Mutating a nanobody against a bacterial DUF5659 domain-containing protein

The target is a bacterial DUF5659 domain-containing protein, with this sequence: MAASSLETTDIFRGAFFMCMGGDLADIRFRTNGKQIATFSFTGEDLQKHDLAYRNGRALVNPLQFREALNHLRDILFERLRKQQSQRNEMRYDRKRKDKRHQAYSRY

The starting nanobody, numbered sequentially rather than by an antibody scheme, is: QVQLVESGGGLVQPGGSLRLSCAASRSILRFLTVGWYRQAPGKERESVASHTTGGSTEYADSVKGRFTISRDNAKNTVYLQMNSLKPEDTAVYYCTTYESALNEESWGQGTQVTVSS

Folding the sequences together gives this model.
């Protein structure tokens, strides 16, 4: 199966994807005041894992799931903090490199 | 902010082997891409190996077949097994982690590997 991507607003579904080896690639927020986060995941066989989750056939180690959920919450709050700080301080054209490409070339 | 501590470096003869270890300060290593970089004297840092959360690995061409990255999530530790070492492998080796959603990286202090007769 090729690499795939999925988005969800359900943090529990997101925690399941992390238990299955999915990578949390991004968190996106609505711009008009609602505090709804969308979690973007990449990984192999995410569609198959998602089907298992939706059909009630997903199996996880409970400790791993708790750790994944806590990690997602930590990331979510840190992204909210960074987003608020950027909006409060200044407006600039953001000069950003794609972080996945940058991981191998930052030196 | 993951604190990373490398160990296992040292002096070894050409053809020898070393196993580097990297202990993380928090039990979240399984949710991060992990990797090893090295920097030889007078050279830029270069990626040596990486290991994604899903289990995919990548290696620099110069080390393929000789080096193996692995992780033990239960021990919160990343390893680099280095076999068939050559003098050109001499460098400071750094353990790294990367969290894509935050665009954040963490680095260890480095451990020296010296391959010399």
């Amino acid at each position: 199966m090729a690499a795939s991507s999925l988005e969800t607003t359900d943090i529990f579904r997101g925690a399941f994807f992390m238990c299955m080896g999915g990578d949390l690639a991004d968190i996106r927020f609505r711009t008009n005041g609602k505090q709804i986060a969308t979690f973007s995941f990449t990984g192999e066989d995410l569609q198959k894992h998602d089907l298992a989750y939706r059909n009630g056939r997903a199996l996880v180690n409970p400790l791993q799931f708790r750790e994944a959920l806590n990690h997602l919450r930590d990331i979510l709050f840190e992204r909210l903090r960074k987003q608020q700080s950027q909006r409060n301080e200044m407006r600039y054209d953001r000069k950003r490199k794609d972080k996945r490409h940058q991981a191998y070339s930052r030196y | 902010q993951v604190q990373l501590v490398e160990s296992g470096g040292g002096l070894v003869q050409p053809g020898g082997s070393l196993r580097l270890s990297c202990a993380a300060s928090r039990s979240i290593l399984r949710f991060l891409t992990v990797g090893w970089y090295r920097q030889a004297p007078g050279k830029e840092r270069e990626s040596v190996a990486s290991h994604t959360t899903g289990g995919s690995t990548e290696y620099a061409d110069s080390v393929k077949g000789r080096f193996t990255i692995s992780r033990d999530n239960a021990k919160n530790t990343v390893y680099l097994q280095m076999n068939s070492l050559k003098p050109e492998d001499t460098a400071v080796y750094y353990c790294t982690t990367y969290e894509s959603a935050l665009n954040e990286e963490s680095w260890g202090q480095g451990t020296q590997v010296t391959v010399s007769s």

The structures and binding effects below may be plausible, but all are computed, not measured.

Round 1. The first mutation is F31N, in the nanobody's CDR1 loop, where F31 rests against the target's helical residues M18, E67, A68 and H71. Per the model, binding falls sharply relative to the parent sequence, which is retained. The variant cannot be placed reliably on the target. A small polar amide is probably a poor substitute for a broad hydrophobic ring in this patch.

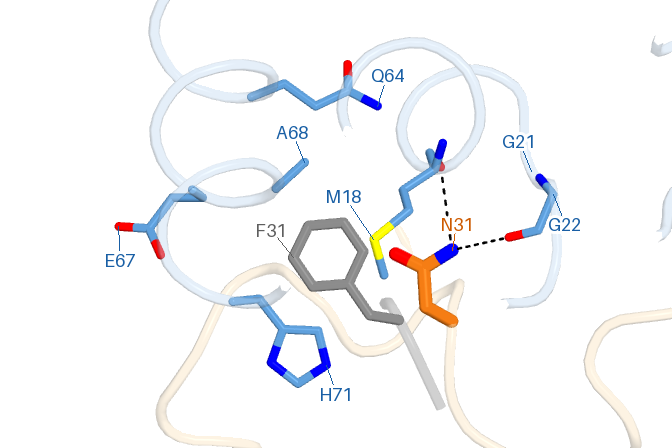
F31N, with the old side chain in gray, the new one in orange, and target residues including M18, E67, A68 and H71 in blue. Only one of the repeated predictions is pictured each time, with dashes for its possible hydrogen bonds; the text counts only contacts that most of the models share.

Round 2. G54N changes a CDR2 glycine that forms a backbone-to-backbone hydrogen bond with target G21, and E99M a CDR3 glutamate that hydrogen-bonds to target H71 and contacts I75. The prediction rates the pair as probably neutral, so the parent stays. N54 only grazes target G21 and E44, while M99 lies against H71 and I75. Nonpolar contact may compensate for the lost hydrogen bonds.

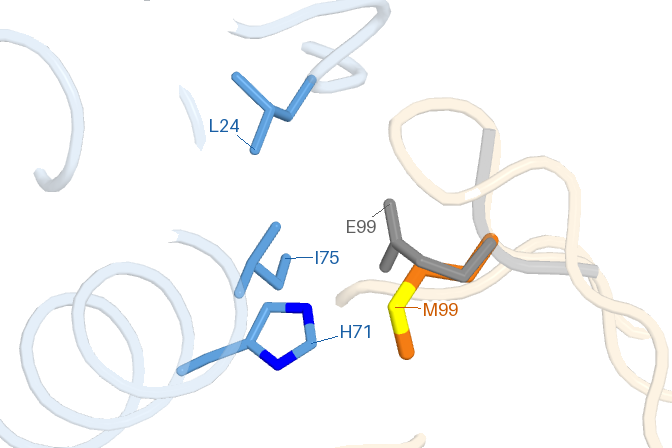
E99M beside target L24, H71 and I75.

Round 3. F31L alters the ring that covers target M18, E67, A68 and H71. The model reports severely impaired binding, and the mutation is dropped. No dependable binding position emerges. Leucine is hydrophobic, so this result and F31N together suggest that the site also needs phenylalanine's size or flat shape.

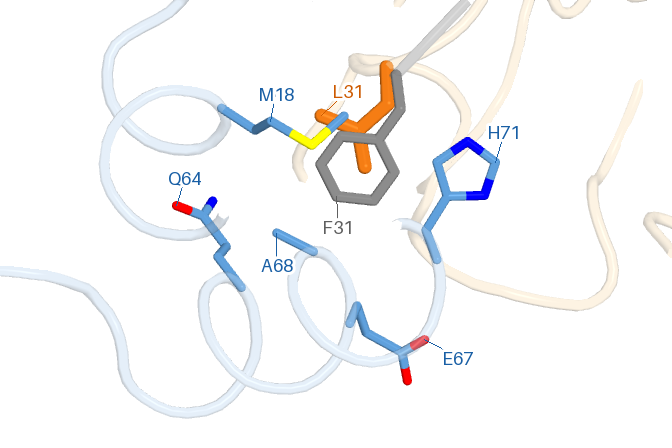
F31L beside target M18, Q64, E67, A68 and H71.

Round 4. E58W in CDR2 and N103A in CDR3 replace residues with no consistent hold on the target. Predicted binding moves downward, and the parent is kept. The variant's placement is uncertain, and the original contacts do not explain the decline.

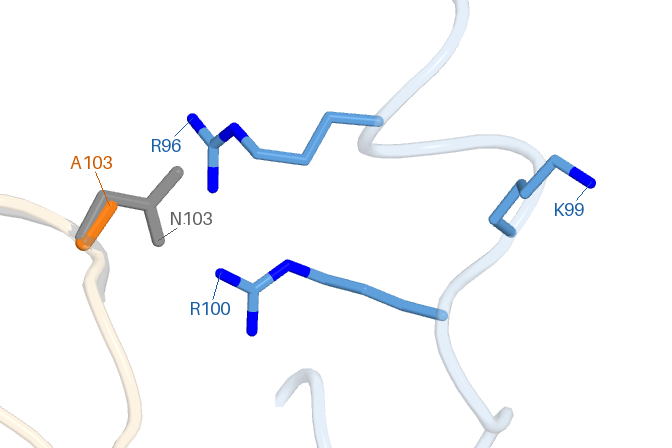
N103A with target R96, K99 and R100.

Round 5. N103G and E104S change adjacent CDR3 residues. N103 has no lasting contact, while E104 forms a salt bridge with target K82 but sits near the like-charged E78. The change is computed to be about neutral and is not adopted. Neither new residue engages the target steadily. Losing an attraction and a repulsion together may leave little net effect.

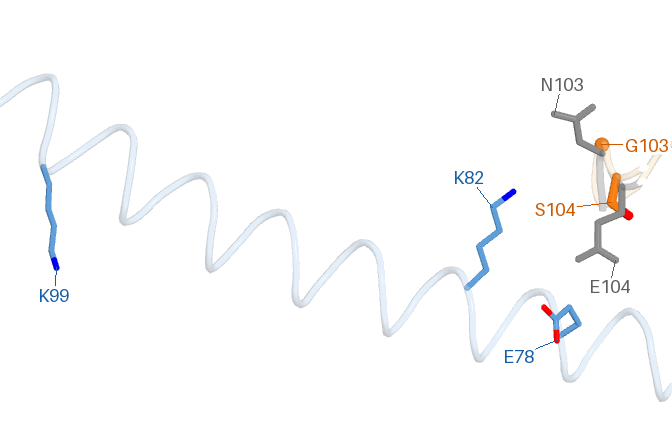
E104S and N103G with target E78, K82 and K99.

Round 6. F31R replaces the ring on the target's M18 and H71 patch, and L102K a CDR3 leucine lying against target I75, E78 and R79. The model gives greatly impaired binding, so the parent stands. No trustworthy complex results. Both mutations put charge where a hydrophobic group sat, although the earlier F31 variants suggest that losing the ring could be enough.

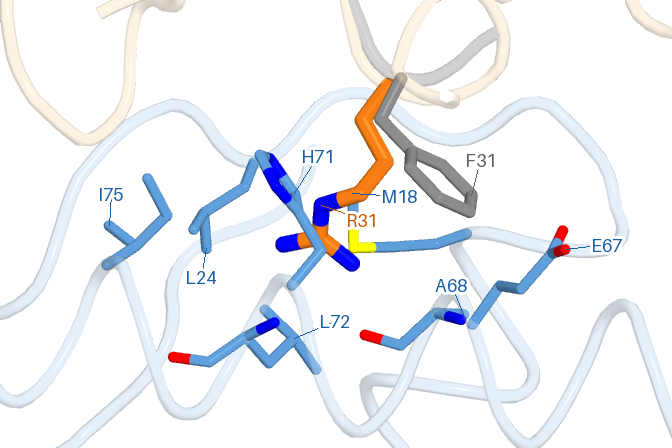
F31R, overlaid on the parent's pose, with target residues including M18, E67, A68 and H71.

Round 7. R30W, E99I and L102P are made together. R30 in CDR1 forms a salt bridge with target E67, E99 contacts H71 and I75, and L102 contacts I75, E78 and R79. Modelled binding drops steeply, and all three are discarded. The model finds no convincing placement. Proline could distort CDR3 while removing leucine's packing, but its effect cannot be separated from the others.

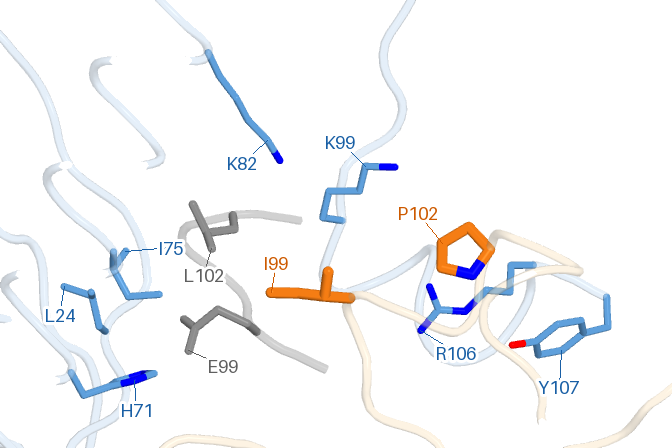
E99I and L102P, overlaid on the parent's pose, with target residues including L24, H71, I75 and K82.

Round 8. T53K changes a CDR2 threonine that hydrogen-bonds to the backbone of target G21. The prediction is a probably neutral change, leaving the parent in place. K53 bonds to the backbone of target G22 and forms a salt bridge with D23. In CDR3, A101 gains contact with target I75 but loses its hydrogen bonds to L24 and R79, and S100 loses its bond to D23. Gains in one loop appear to be offset in another.

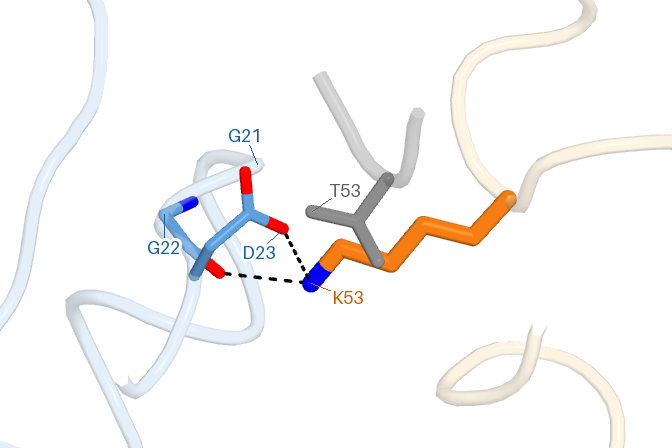
T53K beside target G21, G22 and D23.

Round 9. This round combines I28H, L102E and N103W. I28 in CDR1 leans on target H71, L102 lies against I75, E78 and R79, and N103 has no regular partner. The model indicates badly impaired binding, and the parent is retained. The variant has no reliable pose. A glutamate beside the target's hydrophobic I75 and acidic E78 is a plausible cause, though it is not tested alone.

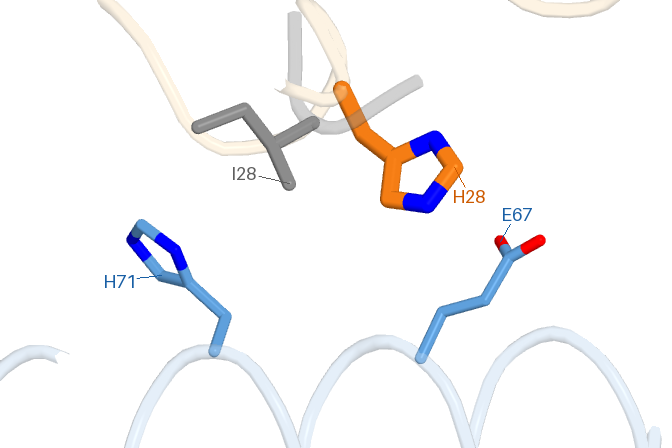
I28H, overlaid on the parent's pose, with target E67 and H71.

Round 10. I28R, S50G and Y98L change one residue in each CDR; of these, only I28 steadily touches the target, at H71. Predicted binding moves neither up nor down appreciably, so the parent stays. None of the new residues holds a contact. T53 trades target G21 for D23, R30 gains a hydrogen bond to the Q64 backbone, and S100 and A101 lose their bonds to D23 and L24. I28's contact seems dispensable in this setting.

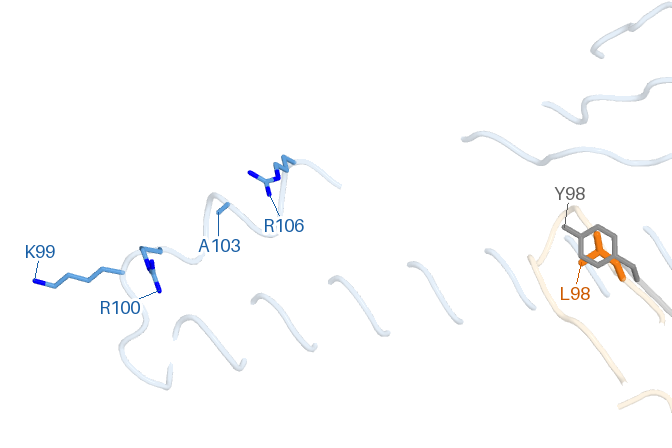
Y98L with target K99, R100, A103 and R106.

Round 11. S100H replaces the CDR3 serine that hydrogen-bonds to D23 on a target strand. The model marks this as probably a worse binder, and it is set aside. Its position on the target is uncertain. Because the serine's bond disappears in rounds 8 and 10 without a net penalty, histidine's bulk is a likelier cause than the missing bond alone.

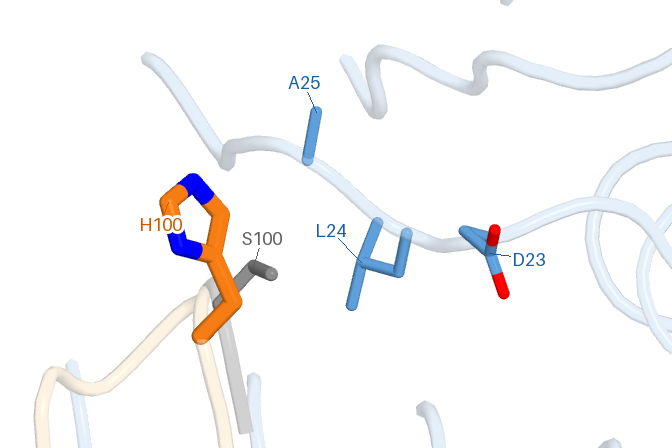
S100H beside target D23, L24 and A25.

Round 12. I28V shortens the side chain resting on target H71. The model shows essentially unaltered binding, and the parent is kept. V28 only brushes H71, which again suggests that this contact contributes little.

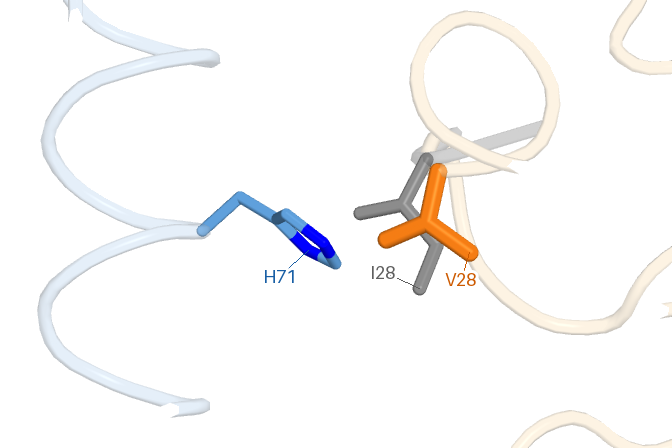
I28V beside target H71.

Round 13. R30Q replaces the arginine paired with target E67, and T53P the threonine bonded to the backbone of target G21. Per the model, binding moves upward, and this variant becomes the parent sequence. Q30 hydrogen-bonds to target Q64, P53 sits against G21, and the nanobody's S27 now contacts and hydrogen-bonds to E67. Proline may steady CDR2 while CDR1 finds new polar partners, but neither mutation can be credited alone.

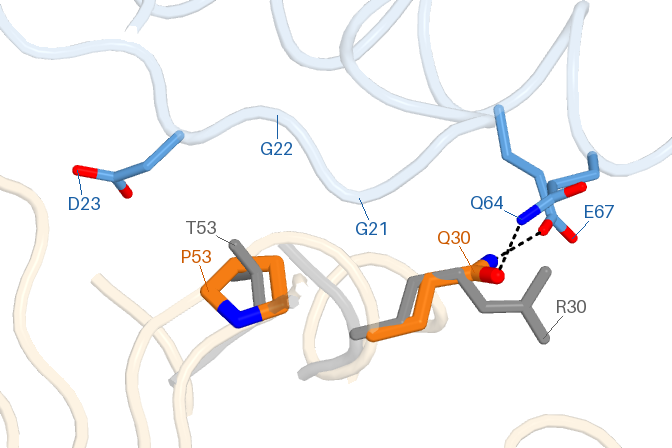
T53P and R30Q with target G21, G22, D23, Q64 and E67.

Round 14. The mutations are S27Y, P53I and G54R. S27 bonds to target E67, while P53 and G54 meet G21 through packing and a backbone hydrogen bond, respectively. The prediction is a probably weaker binder, so the round 13 parent stays. Y27 contacts target L63 and E67, I53 contacts D23, and R54 contacts G43. S100 exchanges packing on target A25 for a bond to the L24 backbone. The larger side chains may cost CDR2 its close fit at G21.

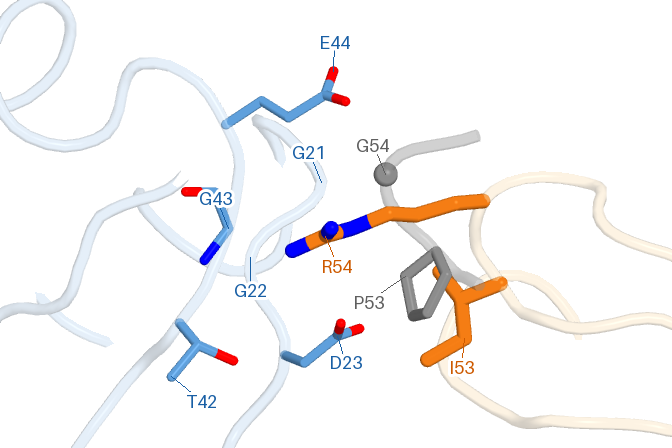
G54R and P53I with target G21, G22, D23, T42, G43 and E44.

Round 15. R26K, S27R and L102M are introduced together. R26 forms a salt bridge with target D74, S27 bonds to E67, and L102 lies against I75, E78 and R79. The model reports improved binding, and all three are carried forward. K26 has no steady contact, but R27 packs against target E67 and forms a salt bridge with it. M102 keeps leucine's contacts and also reaches K82, while E104 no longer sits close to E78. Better charge pairing and methionine's longer, flexible nonpolar chain may both contribute.

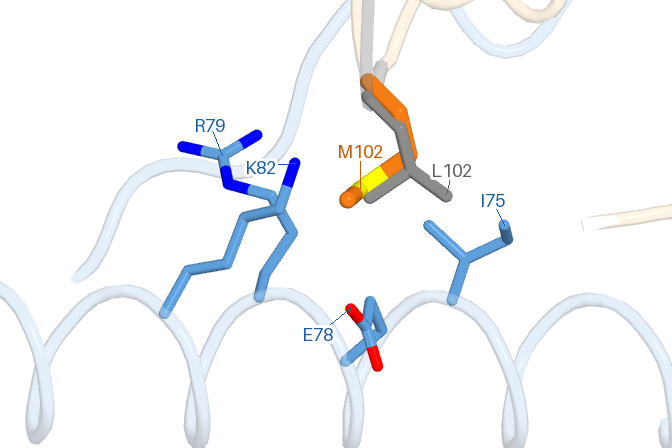
L102M beside target I75, E78, R79 and K82.

Round 16. R27T, G54A and A101K touch all three loops. R27 pairs with target E67, and G54 bonds to G21. A101 nestles against target L24 and uses its backbone to hydrogen-bond to L24 and R79. Computed binding falls a long way, and the round 15 parent is retained. No credible pose is found. Lysine may crowd alanine's site, but losing the salt bridge or the glycine could also matter.

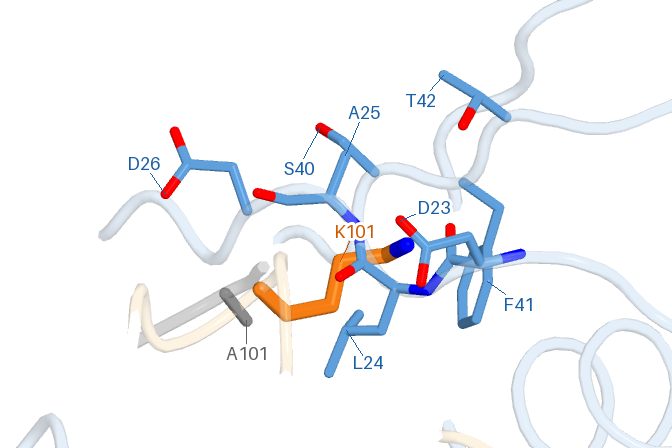
A101K, overlaid on the parent's pose, with target residues including D23, L24, A25 and D26.

Round 17. L32F enlarges a CDR1 residue that just grazes target H71, and G54N replaces the glycine bonded to target G21. The pair is predicted to make a much worse binder and is dropped. F32 presses against H71, while N54 only skims G21 and E44. Q30 and E99 lose their hydrogen bonds to target Q64 and H71, and E104 again approaches E78. G54N appears in a neutral pair in round 2, which casts suspicion on F32, although the surrounding sequence now differs.

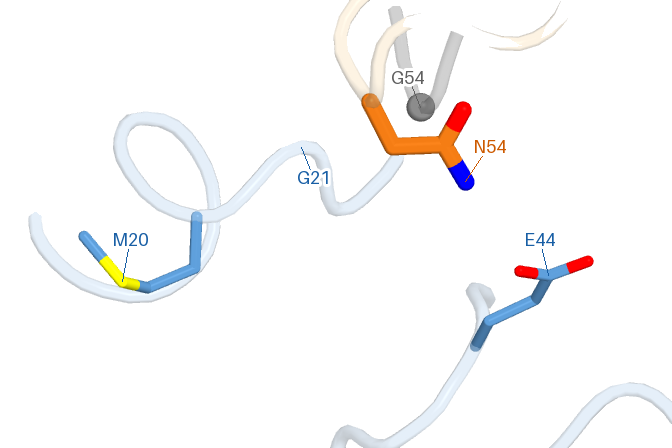
G54N beside target M20, G21 and E44.

Round 18. L29F changes a CDR1 residue with no sustained target contact. The model gives improved binding, and the mutation is kept. F29 makes no steady contact either, but in CDR2, P53 rests on target G21 and S56 gains a hydrogen bond to E44. The effect is presumably indirect, perhaps through loop shape, and the contacts do not establish its cause.

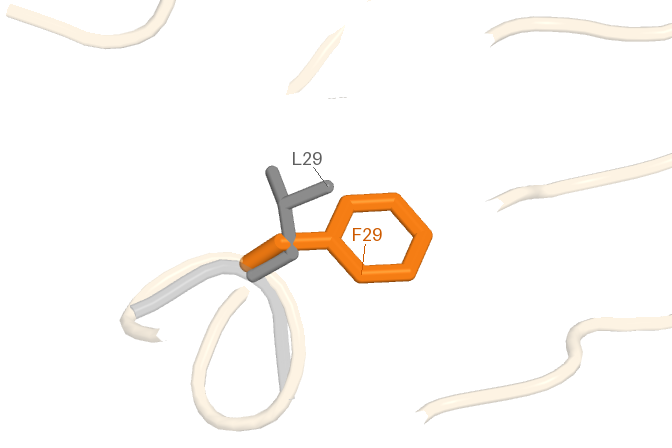
L29F, with no target residue near enough to be drawn.

The best design is the round 18 variant, carrying R26K, S27R, L29F, Q30 in place of R30, T53P and L102M. It is predicted to bind far better than the starting nanobody, with moderate confidence in the modelled interface. Its sequence is: QVQLVESGGGLVQPGGSLRLSCAASKRIFQFLTVGWYRQAPGKERESVASHTPGGSTEYADSVKGRFTISRDNAKNTVYLQMNSLKPEDTAVYYCTTYESAMNEESWGQGTQVTVSS

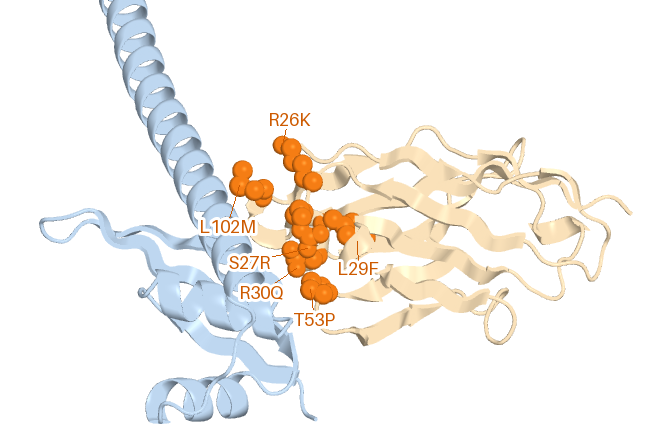
The final complex, with the target in pale blue, the nanobody in pale orange, and side chains that differ from the start as orange spheres.

For this target, the predictions favor phenylalanine at nanobody position 31, covering target M18, Q64, E67, A68 and H71, and a flexible hydrophobic residue at 102, with methionine spanning I75, E78, R79 and K82. Along the target strand at D23 and L24, they favor the small S100 and A101. Arginine at 27 and glutamine at 30 complement target E67 and Q64, while P53 and G54 fit closely against G21, though the mutations at 27, 30, 53 and 102 gain only in combinations. Phenylalanine at 29 appears to help indirectly, and positions 28 and 104 seem more forgiving.

The predictions most clearly argue against replacing F31 or placing bulky histidine at 100. With less certainty, since these changes occur only alongside others, they disfavor charge or proline at 102, lysine at 101, phenylalanine at 32, and large side chains at both 53 and 54.